# Side-chain replacements in a minibinder for restriction endonuclease subunit R

Target, restriction endonuclease subunit R from Bacteroidota (possibly a single domain): MIPDYTFETKVINSKEYLFDELRKKWLRLTPEEIIRQNCWKYLHFEKKYPKSLMIVEKQITINKLKKRFDLLIYNNHGQPEMIIECKAPSIKINEKVLNQILNYQYKIKAKYLLVSNGLESYCLKINLDQKKVEYLEEIPSCDFFN

Starting design, a 67-residue minibinder: QLTLEEIEKAVEKAKSKRLRRLARQLYRFYKRALEAAKGGGKPSIQTAEQLELFQIFFRSMVEQANQ

Predicted structure:
Amino acid sequence: MIPDYTFETKVINSKEYLFDELRKKWLRLTPEEIIRQNCWKYLHFEKKYPKSLMIVEKQITINKLKKRFDLLIYNNHGQPEMIIECKAPSIKINEKVLNQILNYQYKIKAKYLLVSNGLESYCLKINLDQKKVEYLEEIPSCDFFN
Amino acid sequence: QLTLEEIEKAVEKAKSKRLRRLARQLYRFYKRALEAAKGGGKPSIQTAEQLELFQIFFRSMVEQANQ
């Protein structure tokens, strides 16, 4: 379970906004955006991943289709370390959601995959060279500087 | 070679409730993908890559269950 964090909010024309510290801009306050903010804050404050290595809403081309990832963390060698897919709490993490993020792994080749709706979180470690996929009970802490 | 029976046994032996739930979701999709491949249709490149990742995942689970 990803904890709830605090963030700046404001109301403009009866609509609520939150401040996204990673992109330095105001976004509509939605359930999915709240989960995305909680995820990167958890990864940063509890798991020690640097904010400077986090990219939100990265767009890439897969099989001639454009795809946007919710959150991608790079390691200090410029390689994909973790792909994160965030969903609103009302969205069940089912086989269709899991299949989608696993398909992107084959193209991006990140070391870790995380999918979360704030209530359920699933983390996998993938080692393509050793042909291993491992379910992780805990989200791994950053080890770039050890 | 992994059989569906071996995979099912390993999934149900997993001690983690979250791992069992995840594995059951992946297993449902894996079975559908296998049936589609046997139906004589050519699987997409994406489907072949998915099957490879699922086979790697389930092999790891079966190996752990046999320890």

The target's site combines a helical face, running from E95 to Y106, with strands bearing Y122, L124, V133 and Y135. Acidic E95, E120 and E137 border its hydrophobic center. The binder approaches with its second helix (positions 18 to 32 at the interface) and its third (from the mid-forties onward). Below, binder residues are numbered 60 or lower, and all higher numbers belong to the target.

Every structure and effect described here comes from computer prediction, not from measurement. Each variant is built on and compared with the incumbent, the leading design at that point.

## 1. What does E49D do?

Result: The calculation has no preference, and the starting design remains the incumbent. On the third helix, the binder's glutamate lies against target Y106. The shorter aspartate keeps both that contact and the negative charge.

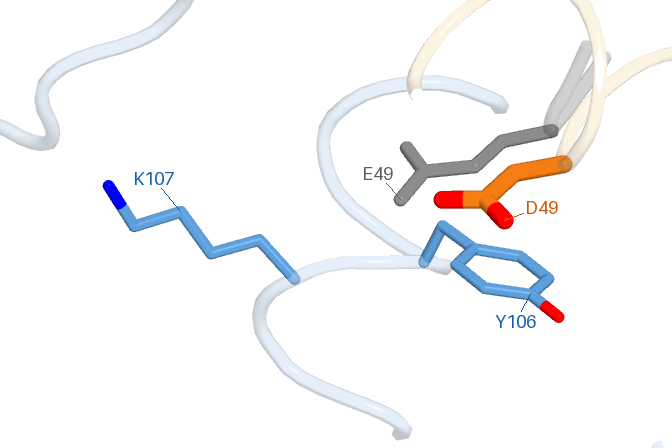
E49D beside target Y106 and K107, with the old side chain gray, the new one orange and target residues blue. Only one of the repeated predictions is pictured each time, with dashes for its possible hydrogen bonds; the discussion ignores those that don't recur across predictions.

## 2. How does E49F/S60H fare?

Result: The pair is strongly favored by the calculation and becomes the incumbent. Where glutamate met only target Y106, phenylalanine also reaches Q105 and L128. Farther along the third helix, histidine grazes target V133 just as serine did, while binder I45 gains contact with Y106. An aromatic ring plausibly suits the largely nonpolar patch at Y106 better than an acid does, though neither replacement is tested alone.

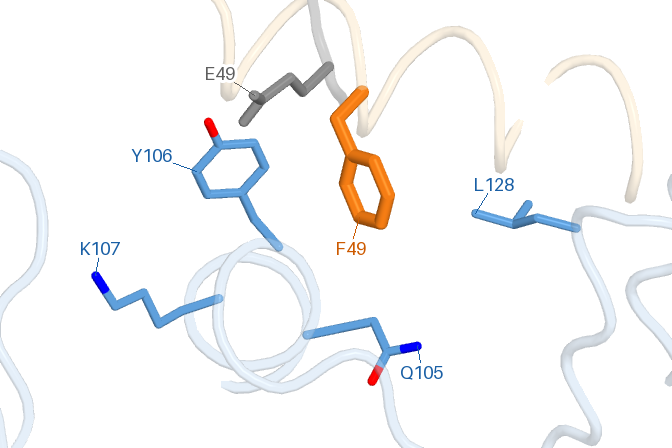
E49F with target Q105, Y106, K107 and L128.

## 3. What follows from I56W?

Result: The calculation favors this replacement, which is carried forward. Tryptophan retains isoleucine's contacts with target K131, K132 and V133 and adds L128, although binder E52 loses a salt bridge to K131. The ring may fit these aliphatic side chains better than the β-branched isoleucine, but the added contact need not be the reason.

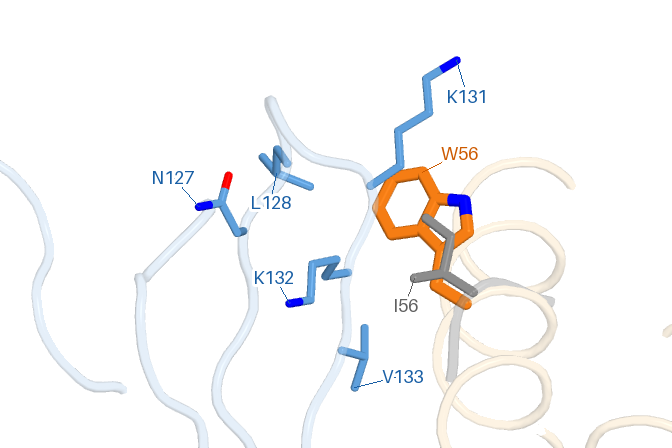
I56W among target L128, K131, K132 and V133.

## 4. What happens with L22R/R32Y?

Result: This variant is strongly disfavored by the calculation and is dropped. It cannot be reliably placed on the target, so its contacts are unknown. In the incumbent's second helix, L22 nestles among target L98, Y122 and Y135, and R32 forms a salt bridge with E95. Putting a charge in that hydrophobic cluster is a likely cost, but the tyrosine may contribute.

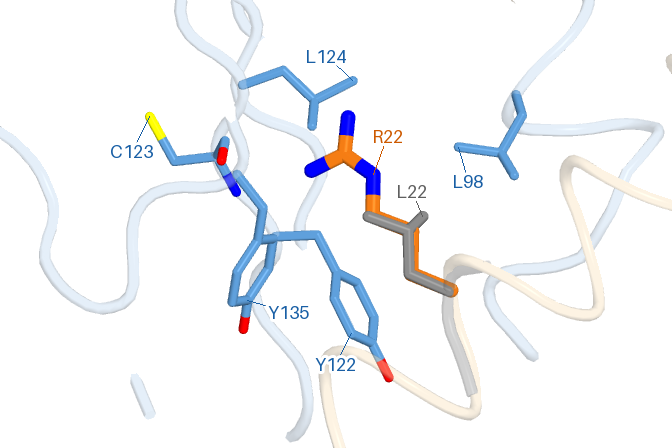
L22R laid onto the earlier design's pose, with target L98, Y122, L124 and Y135.

## 5. How does R18K/L53Q compare?

Result: It comes out about level, and the incumbent stays. Lysine keeps arginine's hydrogen bond to the target's S121 backbone and rests against Y122, but gives up the salt bridge and backbone bond with E137. Glutamine only skims target I126, which leucine contacted. Neither lost interaction appears essential.

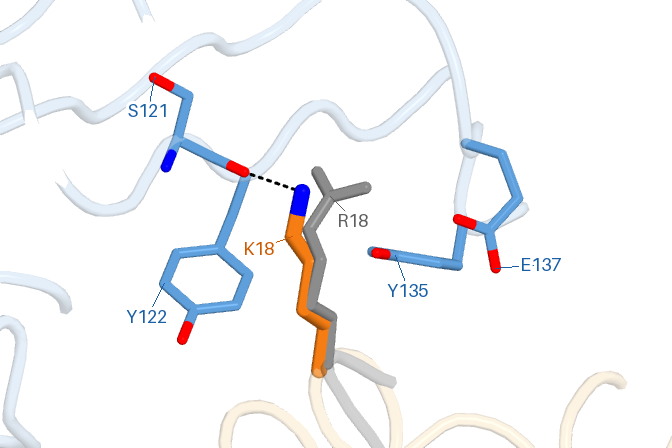
R18K near target S121, Y122, Y135 and E137.

## 6. What is the effect of L19M/F29L?

Result: Favored by the calculation, this pair joins the incumbent. Methionine sits against target Y135, as leucine did. At position 29, phenylalanine's contacts with target N99 and L102 give way to leucine's with E95, L98 and N99. Binder H60 also gains contact with Y135, including a backbone hydrogen bond. A smaller residue at 29 may let the helices settle differently, but the two replacements' contributions cannot be separated.

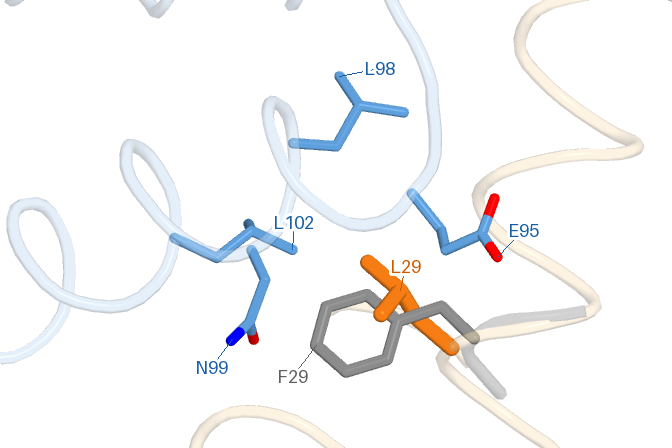
F29L against target E95, L98, N99 and L102.

## 7. What does L26V/F54L change?

Result: The variant is neither favored nor disfavored, and is set aside. Valine largely withdraws from target L98, which L26 contacted, while leucine takes over phenylalanine's contact with L102. Somewhat smaller hydrophobic residues seem acceptable at both binder positions.

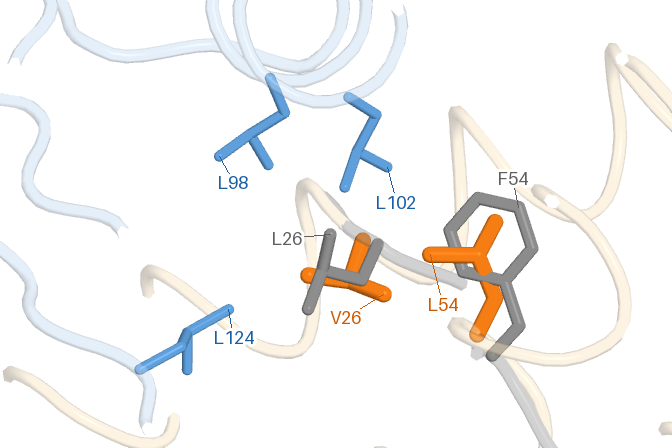
L26V/F54L with target L98, L102 and L124.

## 8. Where does Q25R/Q50N stand?

Result: The calculation rates it about equal to the incumbent, which is retained. Arginine trades glutamine's hydrogen bond to the target's E95 backbone for bonds to the I93 backbone and Y122, plus a salt bridge with E120. Meanwhile, the shorter asparagine loses Q50's hydrogen bond to target N103, and binder R32 loses its salt bridge to E95. Gains and losses may cancel.

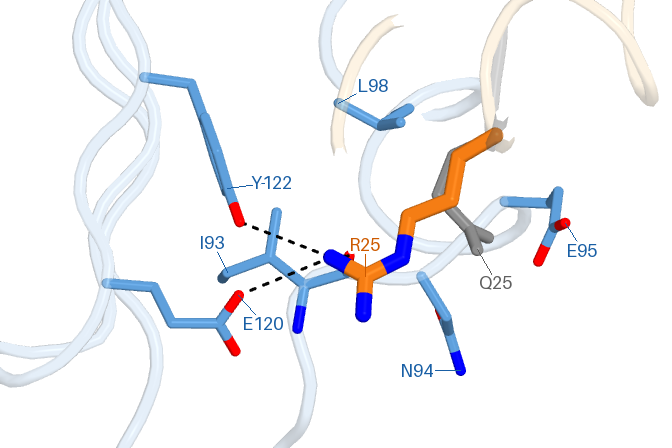
Q25R with target I93, E95, E120 and Y122.

## 9. What does R21F do?

Result: Little changes in the calculation, so R21 is kept. Arginine offers a salt bridge to target E120 and a hydrogen bond to the I93 backbone; phenylalanine instead leans on I93 and Y122. This edge of the site apparently accepts polar or nonpolar contact.

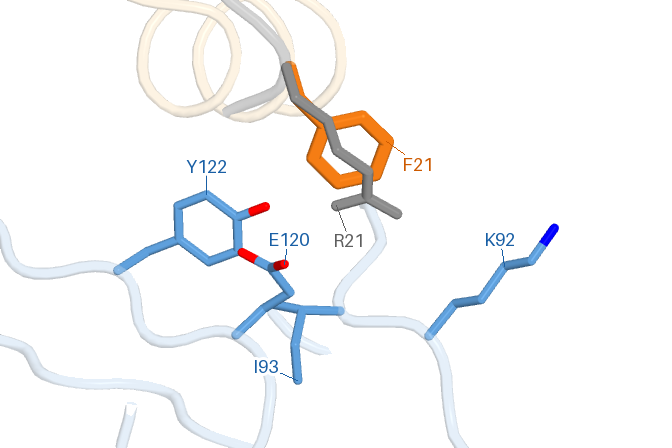
R21F beside target K92, I93, E120 and Y122.

## 10. How does H60I fare?

Result: The outcome is neutral, leaving the incumbent in place. Histidine lies along target V133, E134 and Y135 and hydrogen-bonds to the Y135 backbone, whereas isoleucine contacts only K132. Histidine's more extensive interactions therefore seem dispensable.

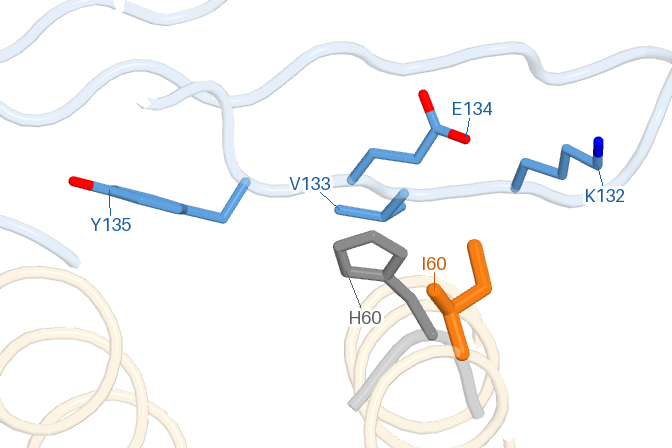
H60I along target K132, V133, E134 and Y135.

## 11. What comes of Q25R/W56L?

Result: Neither variant nor incumbent is preferred, and nothing is carried forward. R25 again reaches target E120 and Y122 as binder R32 loses its salt bridge to E95. Leucine keeps tryptophan's contacts with K131 and V133 but not L128 or K132, and binder E52 regains its salt bridge to K131. In this combination, a nonaromatic hydrophobic residue seems sufficient at 56.

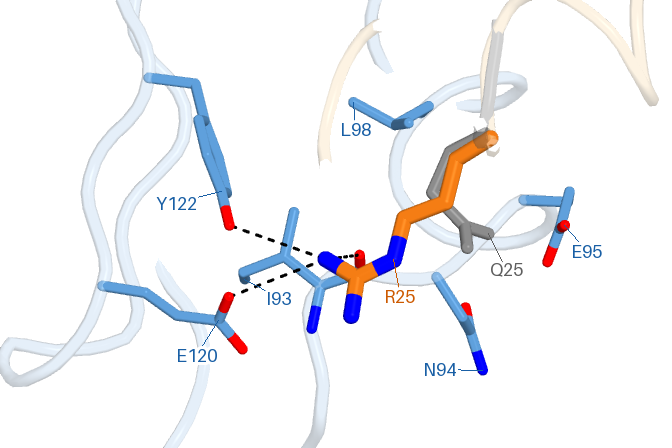
Q25R with target I93, E95, L98, E120 and Y122.

## 12. What about Q25K/L53M?

Result: The calculation is essentially indifferent, so the incumbent stands. Lysine lies across target I93, N94, E95 and L98 without glutamine's backbone hydrogen bond. Methionine meets Q105, I126 and V133, which L53 now only brushes. Lost salt bridges from binder R21 and R32 may offset that closer fit.

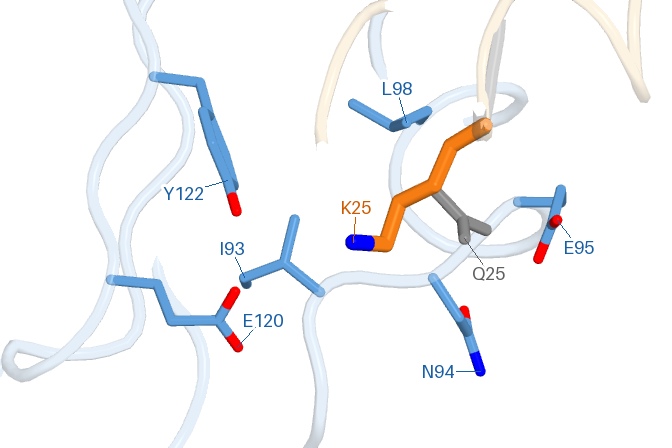
Q25K near target I93, N94, E95 and L98.

## 13. How does L29A/I45V compare?

Result: This pair roughly ties with the incumbent and is not adopted. Alanine gives up most of leucine's contact with target E95, L98 and N99, while valine preserves isoleucine's contact with Y106. Position 29 evidently needs little bulk.

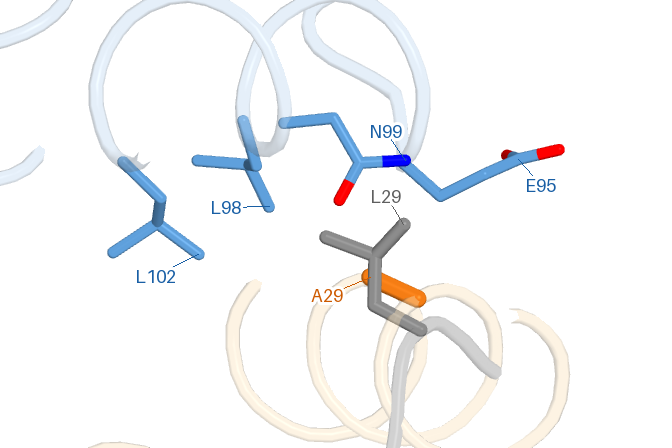
L29A facing target E95, L98, N99 and L102.

## 14. What happens with Q25T/Q46E?

Result: No preference emerges, and both glutamines stay. Threonine remains against target N94 and L98 but loses the hydrogen bond to the E95 backbone. Glutamate still touches Y106, without Q46's hydrogen bonds to N63 and N103. New contacts from binder Q50 to target N99 and L102 may compensate.

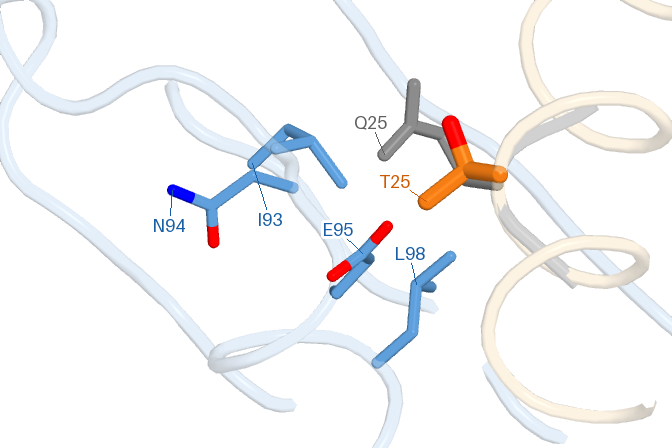
Q25T with target I93, N94, E95 and L98.

## 15. What is the effect of R21M/Q25R?

Result: The calculation strongly disfavors the pair, which is discarded. The incumbent's R21 engages target I93 and E120, and its Q25 meets N94, E95 and L98, but the variant has no dependable modelled position. Earlier variants tolerate both R25 and the loss of R21, so methionine or the combination may be responsible. The contacts do not explain the result.

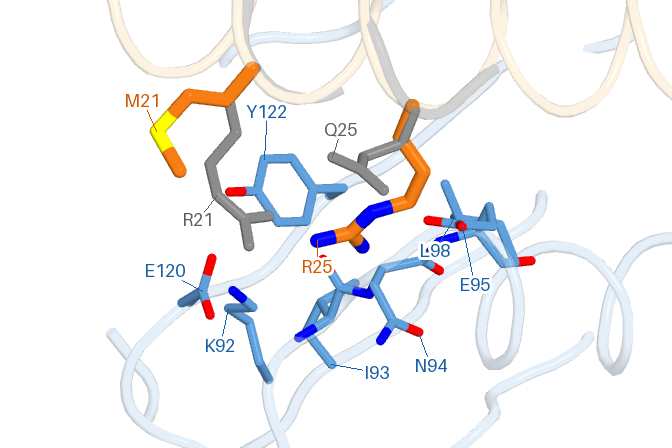
R21M/Q25R laid onto the earlier design's pose, with target I93, E95, E120 and Y122.

## 16. How does W56D/H60K fare?

Result: It is disfavored by the calculation, and the incumbent holds. Both new residues hydrogen-bond to the target's V133 backbone. However, aspartate loses tryptophan's contacts with L128 and K131, and lysine loses histidine's with E134 and Y135. Since nonpolar alternatives are tolerated at each position, covering this strand with charged groups is a plausible cause, though the cost cannot be assigned to either one.

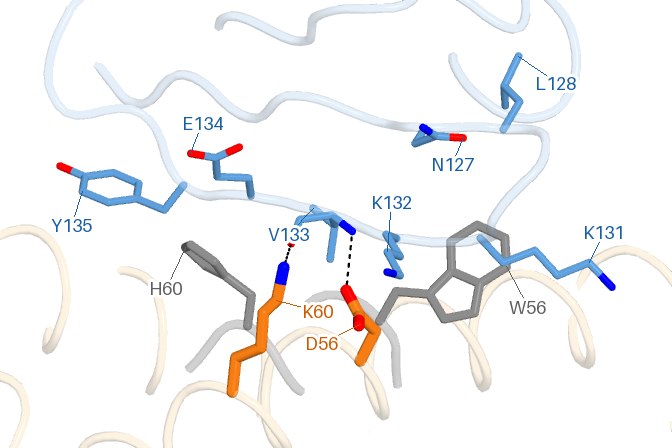
W56D/H60K beside target L128, K131, K132, V133 and Y135.

## 17. What follows from R21I?

Result: The calculation sees little difference, and arginine remains. Isoleucine forfeits the bonds to target I93 and E120 and makes only glancing contact with Y122. Position 21 thus appears to contribute little by itself.

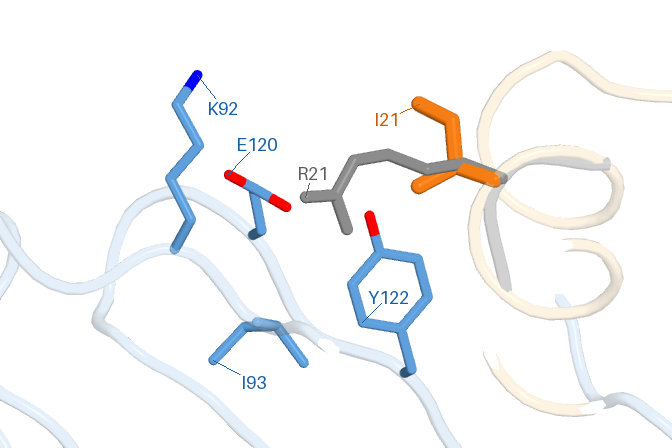
R21I near target K92, I93, E120 and Y122.

## 18. Where does Q25R/F49Y stand?

Result: About even with the incumbent, it is not taken up. Tyrosine keeps phenylalanine's contacts with target Q105, Y106 and L128, adding a hydrogen bond to Q105 and contact with K109. R25 forms a salt bridge with E120, while binder R21 and R32 lose theirs. Either aromatic ring seems to suit position 49.

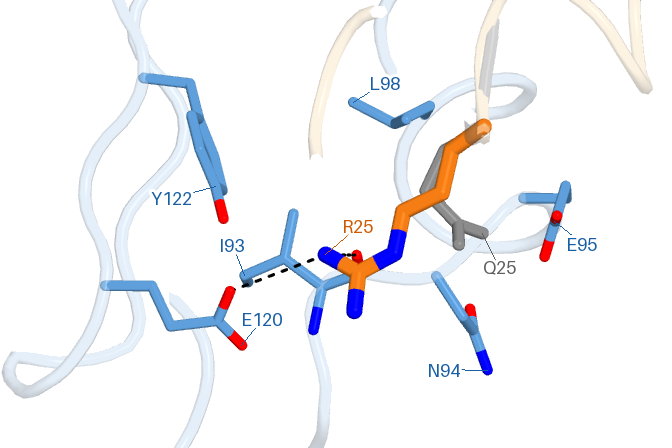
Q25R among target I93, E95, L98 and E120.

## 19. What does W56V/F57W do?

Result: Strongly disfavored by the calculation, the variant is rejected. Its placement is too uncertain to assign contacts. In the incumbent, W56 spans target L128 and K131 to V133, while F57 rests on L124 and V133. Tryptophan may be too bulky at 57, valine may fit poorly at 56, or both.

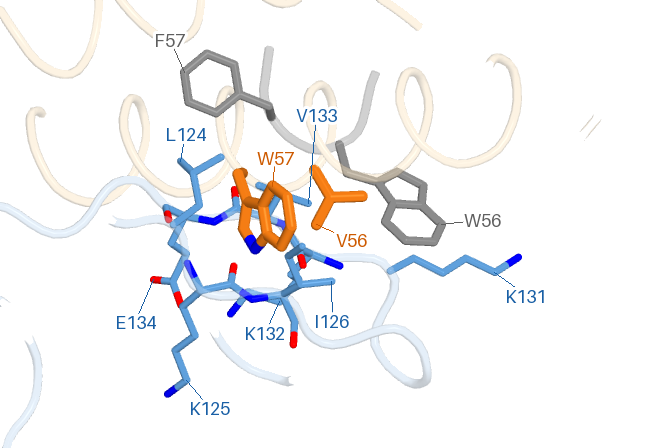
W56V/F57W laid onto the earlier design's pose, with target L124, I126, K131 and V133.

## The resulting design

The best design overall carries L19M/F29L/E49F/I56W/S60H. The calculation strongly favors it over the start and models its interface with confidence.

Final sequence: QLTLEEIEKAVEKAKSKRMRRLARQLYRLYKRALEAAKGGGKPSIQTAFQLELFQWFFRHMVEQANQ

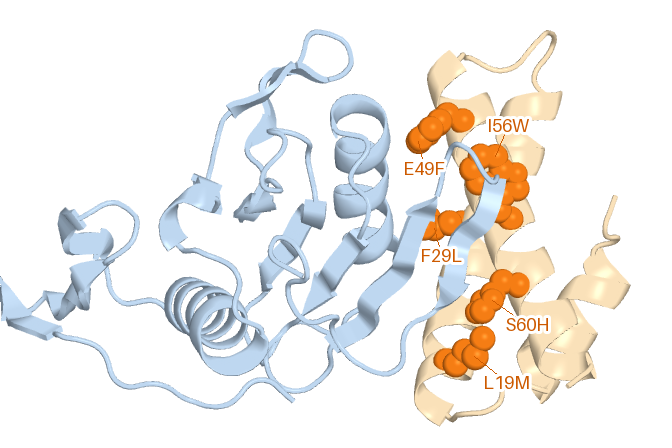
The final complex, with the target pale blue, the binder pale orange and side chains that differ from the start as orange spheres.

## What does this target want from a binder?

The predictions favor hydrophobic coverage from both binder helices. On the third, they favor phenylalanine or tyrosine at 49 against target Q105, Y106 and L128, and tryptophan at 56 over K131 to V133, with leucine tolerated in one pairing. F57 covers target L124 and V133, and position 60 accepts histidine or isoleucine. On the second helix, L22 sits among target L98, Y122, L124 and Y135, flanked by M19 and a small or medium nonpolar residue at 29.

The polar rim is more forgiving. Binder positions 18, 21, 25, 46 and 50 each accept alternatives, and extra hydrogen bonds or salt bridges there bring no net predicted gain.

The predictions argue against charge at 22, charges at both 56 and 60, and the pairs W56V/F57W and R21M/Q25R. Each warning rests on a double replacement, so the responsible residue remains uncertain.